# Editing a minibinder against a peptidase inhibitor I78 family protein

The target is a peptidase inhibitor I78 family protein from Roseicyclus, possibly a single domain of it.

Target sequence: MRPMIALALALLPACVQAQSDDACGAAGFQGLIGQTGQIARLLELAQPARVIGPGDMVTMDYRPDRINFEIDDHDRIAVVRCG

Starting minibinder, 94 residues: SESYSELSDDELIELILILIEFLYRNTGGSPDIVIVIMKAIVKLIANIDDKELRRKIMKEALELFREMMKNGSFKGLDDDEFESLIKKMEKEVN

Computed backbone of the complex, before any changes:
């Protein structure tokens, strides 16, 4: 089965987060969660980006390099993720 | 694109402060993110209607960016890209 060294690393939340696929750079924007959605709309990003409002229909395609800013009903950034 | 001139000076300042706080809290971010946020800050300042307030805030942001660069807050940021932004800001201050 797994070696004990690998299991010990898996117990650390930071190690799990360090293994995530973050091709769009979403990890670097987590600090904007809770801020006005105007910030998400103002950024000029090099990667593909979309700002998803409440009730918006999103495509079923997955693009690992596209960053998504999901906006809640109070016009606050709720989620930042790749897809 | 969106026009920032529709925002009042107070609304612009609020957004500028949010982005500056983000830079302080997220200094370990990638250099690509840092430059995007810095450019957004400069663009927001450039849309402040009050000319004296705009110049003052641009000067303060310039001094802040230099201090953060000196303290190592922007590891890996391309020196040429940073200096290009600084020169643009200096032009607005002077």
């Amino acid at each position: 089965m797994r070696p004990m060294i690998a299991l010990a690393l898996a117990l650390l939340p930071a190690c799990v987060q360090a293994q995530s696929d973050d091709a769009c750079g979403a990890a670097g924007f987590q600090g904007l969660i809770g801020q006005t959605g105007q910030i998400a709309r103002l950024l000029e990003l090099a990667q593909p980006a979309r700002v998803i409002g409440p009730g918006d229909m999103v495509t079923m395609d997955y693009r690992p390099d596209r960053i998504n800013f999901e906006i809640d009903d109070h016009d606050r950034i709720a989620v930042v993720r790749c897809g | 694109s969106e026009s920032y001139s529709e925002l009042s000076d107070d609304e612009l300042i609020e957004l500028i402060l949010i982005l500056i706080e983000f830079l302080y809290r997220n200094t370990g971010g990638s250099p690509d993110i840092v430059i995007v946020i810095m450019k957004a800050i400069v663009k927001l300042i450039a849309n402040i209607d009050d000319k004296e307030l705009r110049r003052k805030i641009m000067k303060e942001a310039l001094e802040l960016f230099r201090e953060m660069m000196k303290n190592g807050s922007f590891k890996g940021l391309d020196d040429d890209e940073f200096e290009s932004l600084i020169k643009k800001m200096e032009k607005e201050v002077n």

The site on the target comprises Gly28, Phe29, Gly31, Leu32, Gln38, Ile39, Arg41 and Leu42 in helices, and Gln35, Thr36, Leu43, Glu44 and Leu45 in loops. The binder faces it with two helices and an N-terminal loop.

All structures and changes in binding described here are computed, not measured. Each variant is made from the working design, the best so far, and compared with it.

## I18V and A40I

In the binder's first helix, Ile18 rests against the target's Gln35 and Ile39; in its second, Ala40 only grazes the target's Leu43. With both edited, computed binding goes down sharply. Val18 keeps the same partners and Ile40 now packs against Leu43, so the contacts do not explain the loss. The starting design stays.

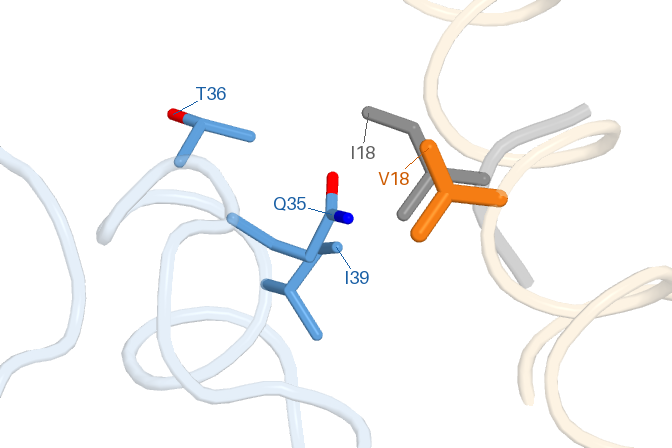
I18V beside target Gln35, Thr36 and Ile39, with the old side chain gray, the new one orange and target residues blue. In every panel, a dashed line is a polar contact in that particular model; the text goes by what most predictions agree on, which may be fewer bonds.

## A40L

The binder's Ala40, just within reach of target Leu43, becomes leucine. This variant outperforms the starting design in silico and becomes the working design. Leu40 lies against both Leu42 and Leu43 of the target, probably filling hydrophobic space that a methyl group leaves open.

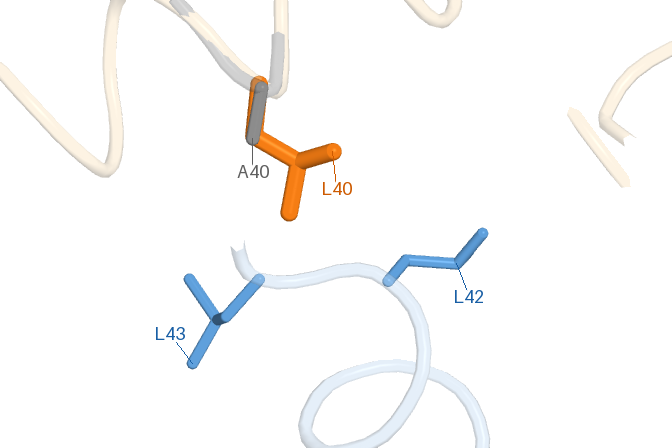
A40L beside target Leu42 and Leu43.

## V36I and K43L

On the second helix, Val36 lightly contacts target Leu43, Glu44 and Leu45, while Lys43 forms a salt bridge with that glutamate. Together, the edits are predicted to impair binding and are dropped. Ile36 packs against Leu45, but the binder's new Leu43 finds no steady partner. Losing the charge pair is a plausible cause, though neither edit is tested alone.

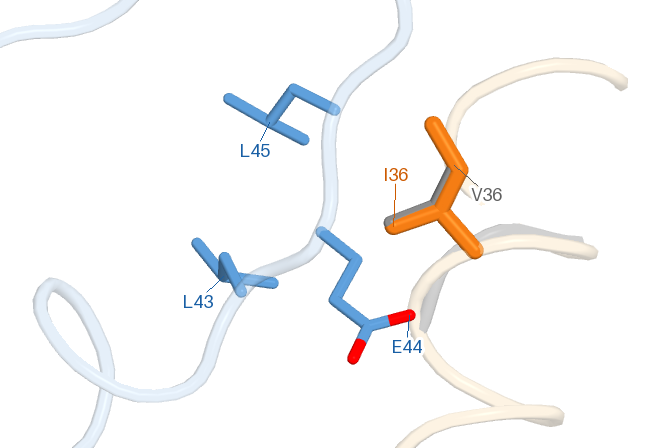
V36I beside target Leu43, Glu44 and Leu45.

## E2D, I18E and F22T

Glu2, in the binder's N-terminal loop, has no lasting contact. Ile18 meets target Gln35 and Ile39, and Phe22, a turn further along, covers target Gly31 and Leu32. The variant underperforms badly in silico and is discarded. Asp2 sits near the like charge of target Glu44, Glu18 trades its packing for a salt bridge with target Arg76, and Thr22 retains only Leu32. The new bridge apparently cannot offset the other changes.

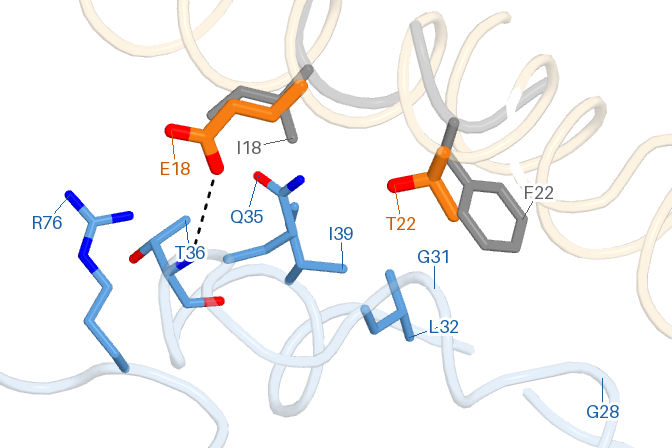
I18E and F22T with target residues including Gly31, Leu32, Gln35, Ile39 and Arg76.

## I33F

Ile33, early in the binder's second helix, sits against target Gly28 and Phe29. Phenylalanine here is expected to reduce affinity, so isoleucine stays. The ring reaches the same two residues and may simply be too bulky to fit well.

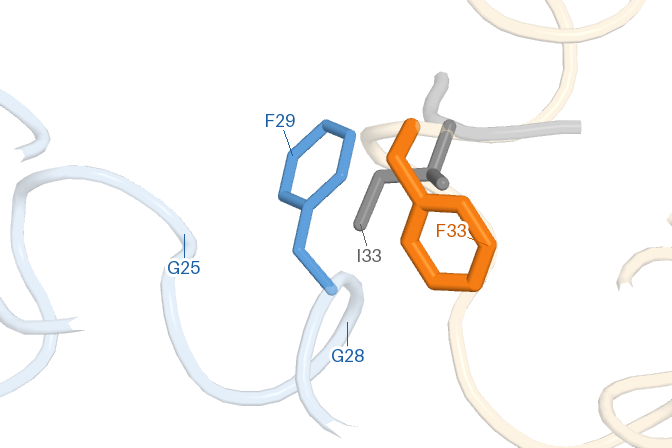
I33F beside target Gly25, Gly28 and Phe29.

## I18L, R25E and L40I

Ile18 contacts target Gln35 and Ile39, Arg25 on the same helix has no steady partner, and Leu40 contacts target Leu42 and Leu43. Computed binding falls steeply when all three change, and none is kept. The binder can no longer be placed reliably on the target, leaving no contacts from which to single out a cause.

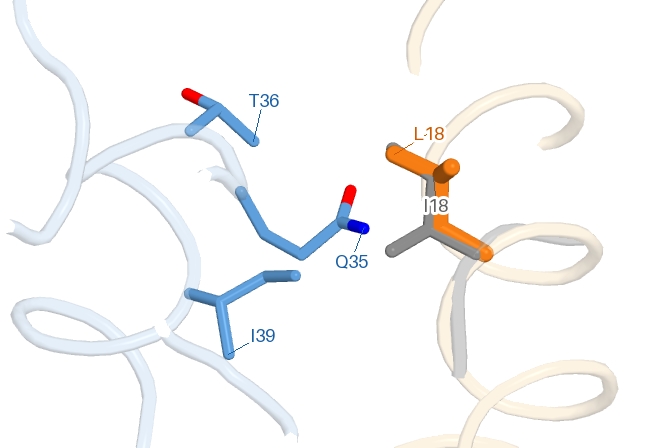
I18L, overlaid on the earlier design's pose, near target Gln35, Thr36 and Ile39.

## Y4I and V36P

The binder's loop residue Tyr4 leans on target Leu42, and Val36 skims target Leu43, Glu44 and Leu45. This pair of edits is predicted to improve binding, and both enter the working design. Ile4 preserves the Leu42 contact, while Pro36 settles against Leu45. Proline is often tolerated near the start of a helix, and its compact ring may fit well here, but either edit could supply the gain.

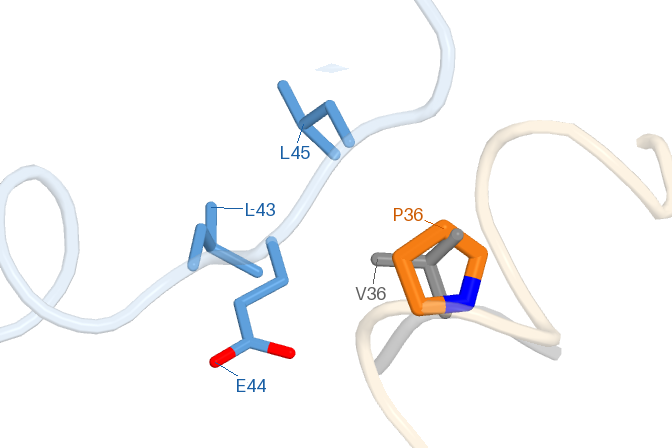
V36P beside target Leu43, Glu44 and Leu45.

## L19F and I33Q

Leu19, on the first helix, presses on target Ile39; Ile33 meets target Gly28 and Phe29. The variant is expected to reduce affinity greatly and is set aside. Phe19 adds target Leu43 to its contacts, and Gln33 adds a hydrogen bond to the backbone of target Gly25, but the binder shifts position. The extra contacts may come at the price of a poorer overall fit.

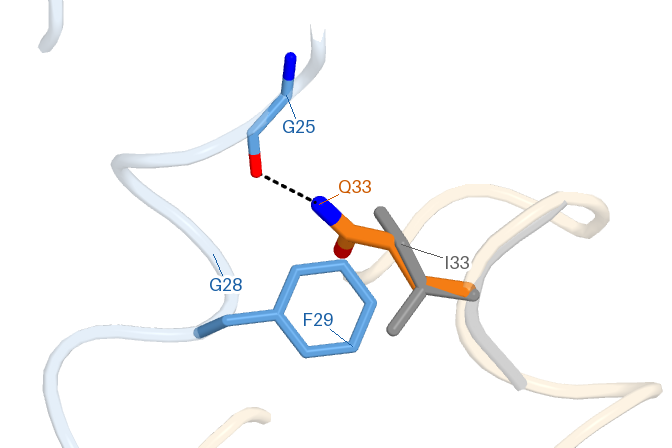
I33Q near target Gly25, Gly28 and Phe29, with the old binder overlaid on the new pose.

## L40I

The binder's Leu40, packed against target Leu42 and Leu43, is exchanged for its isomer. Computed binding goes down, and leucine is retained. Ile40 touches both target leucines, yet the binder's Ile18 loses its contact with target Ile39. Branching closer to the backbone probably alters how the helices sit on the site.

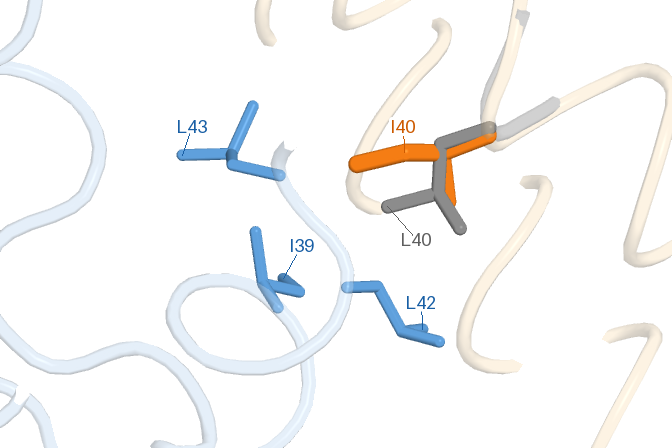
L40I near target Ile39, Leu42 and Leu43, with the old binder overlaid on the new pose.

## D32S

Asp32, on the binder's second helix, makes glancing contact with target Phe29. Serine leaves computed binding essentially unchanged and is not adopted. Its contact is equally faint, suggesting a peripheral position.

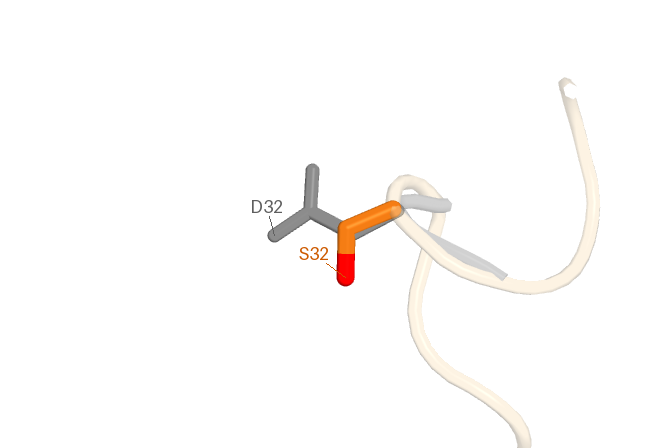
D32S, with no target residue close enough to be drawn.

## L44N

Further along that helix, Leu44 just brushes target Leu42. The variant performs about as well as the working design in silico, and leucine remains. Asn44 has no steady target contact, so the original one probably contributes little.

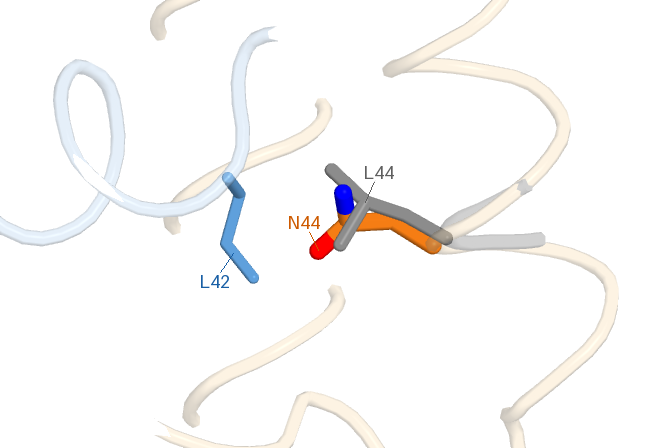
L44N near target Leu42.

## I4Q, L19K and L40Y

The binder's Ile4 contacts target Leu42, its Leu19 target Ile39, and its Leu40 target Leu42 and Leu43. Replacing all three is predicted to impair binding severely, and the working design stands. No dependable bound arrangement emerges. Polar or charged groups probably suit this nonpolar surface poorly, although their separate effects are unknown.

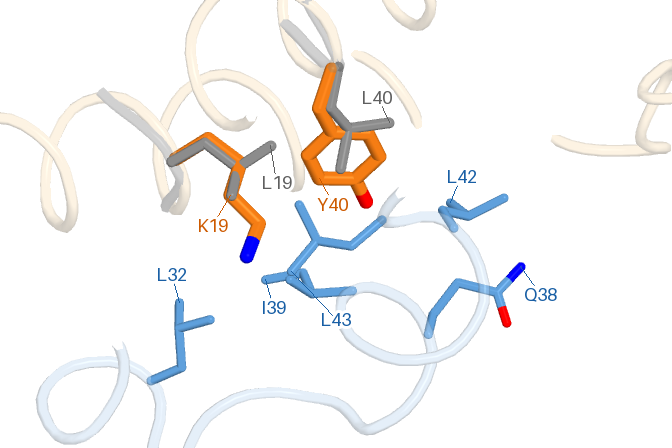
L40Y and L19K, overlaid on the earlier design's pose, near target Leu32, Gln38, Ile39, Leu42 and Leu43.

## L40S

Serine replaces the binder's Leu40, which spans target Leu42 and Leu43. Computed binding drops far below that of the working design, so the edit is rejected. Ser40 only grazes those leucines and target Glu44. The binder's Leu44 now packs against target Leu42, but apparently cannot replace the lost hydrophobic contact.

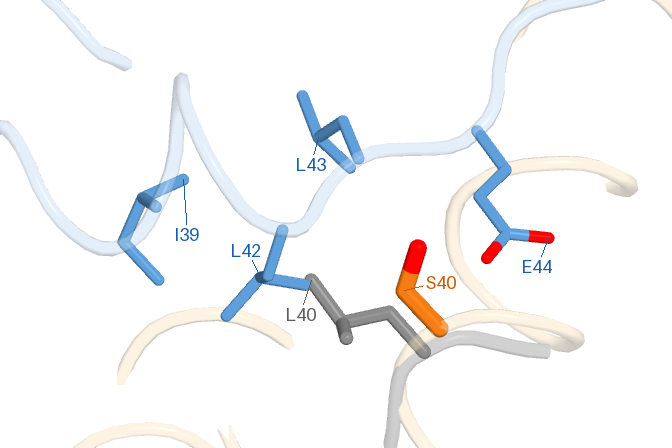
L40S beside target Ile39, Leu42, Leu43 and Glu44.

## L19R

The binder's Leu19, resting on target Ile39, becomes arginine. The variant underperforms by a wide margin in silico and is not kept. Its placement on the target is uncertain, plausibly because burying a long, charged side chain against isoleucine is costly.

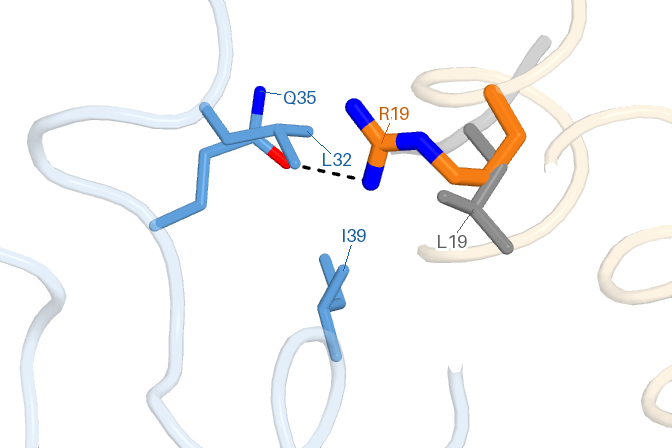
L19R, overlaid on the earlier design's pose, near target Leu32, Gln35 and Ile39.

## F22S

The binder's Phe22 lies over target Gly31 and Leu32. Serine is expected to reduce affinity substantially, and phenylalanine stays. Ser22 loses both partners and scarcely reaches target Gly28. Glycine leaves the helix backbone exposed, and a broad ring probably covers that surface better than serine or the threonine tried earlier.

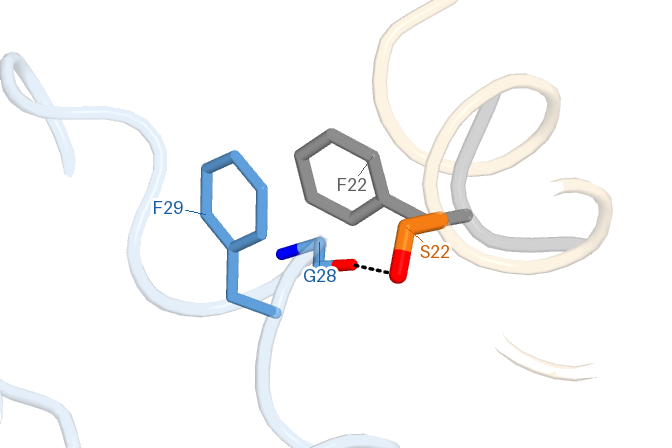
F22S near target Gly28 and Phe29, with the old binder overlaid on the new pose.

## I33V, V42Y and S73H

Ile33 contacts target Gly28 and Phe29, whereas the binder's Val42, in the second helix, and Ser73, in a loop, have no steady target partners. The combination is expected to enhance affinity and becomes the working design. Val33 keeps both contacts, and neither Tyr42 nor His73 gains a lasting one. A better fit at position 33 or an effect within the binder is possible; the contacts do not settle which.

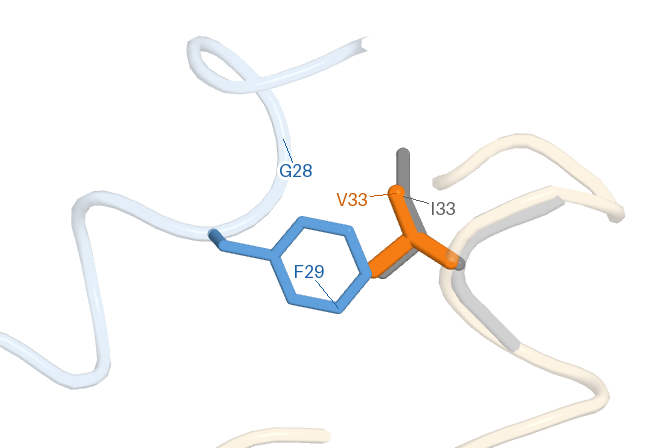
I33V beside target Gly28 and Phe29.

## The final design: Y4I, I33V, V36P, A40L, V42Y and S73H

This design is the best overall. It far outperforms the starting design in silico, and its interface is predicted with confidence.

Final sequence: SESISELSDDELIELILILIEFLYRNTGGSPDVVIPIMKLIYKLIANIDDKELRRKIMKEALELFREMMKNGHFKGLDDDEFESLIKKMEKEVN

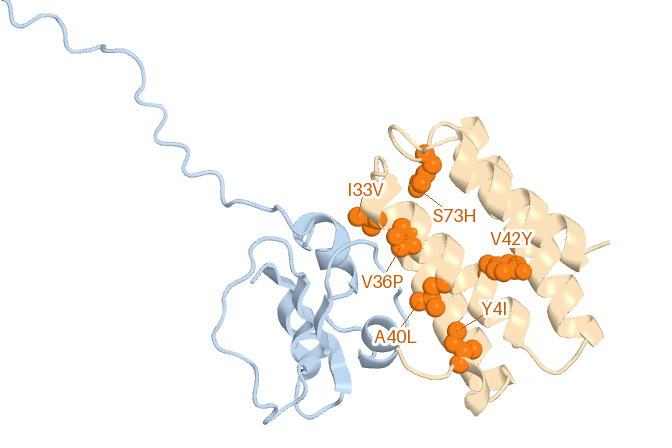
The final complex, with the target pale blue, the binder pale orange and side chains that differ from the start as orange spheres.

## What the target wants from a binder

The predictions favor closely fitted hydrophobic side chains. Single edits give the clearest support to three binder residues: Leu19 on target Ile39, Phe22 over target Gly31 and Leu32, and Leu40 against target Leu42 and Leu43. At position 40, both size and shape seem to count, since leucine surpasses alanine, serine and isoleucine.

Around this core, the predictions favor a modest aliphatic residue at position 33, facing target Gly28 and Phe29. Combined edits lend less certain support to Ile18 on target Gln35 and Ile39, Ile4 on target Leu42, Pro36 on target Leu45, and Lys43 paired with target Glu44. Binder positions 32 and 44 tolerate the polar replacements tried.

The changes to avoid, by these predictions, are a positive charge at position 19, small polar residues at 22 or 40, and a bulky ring at 33. A new hydrogen bond or salt bridge is no assurance of better computed binding when the surrounding packing changes with it.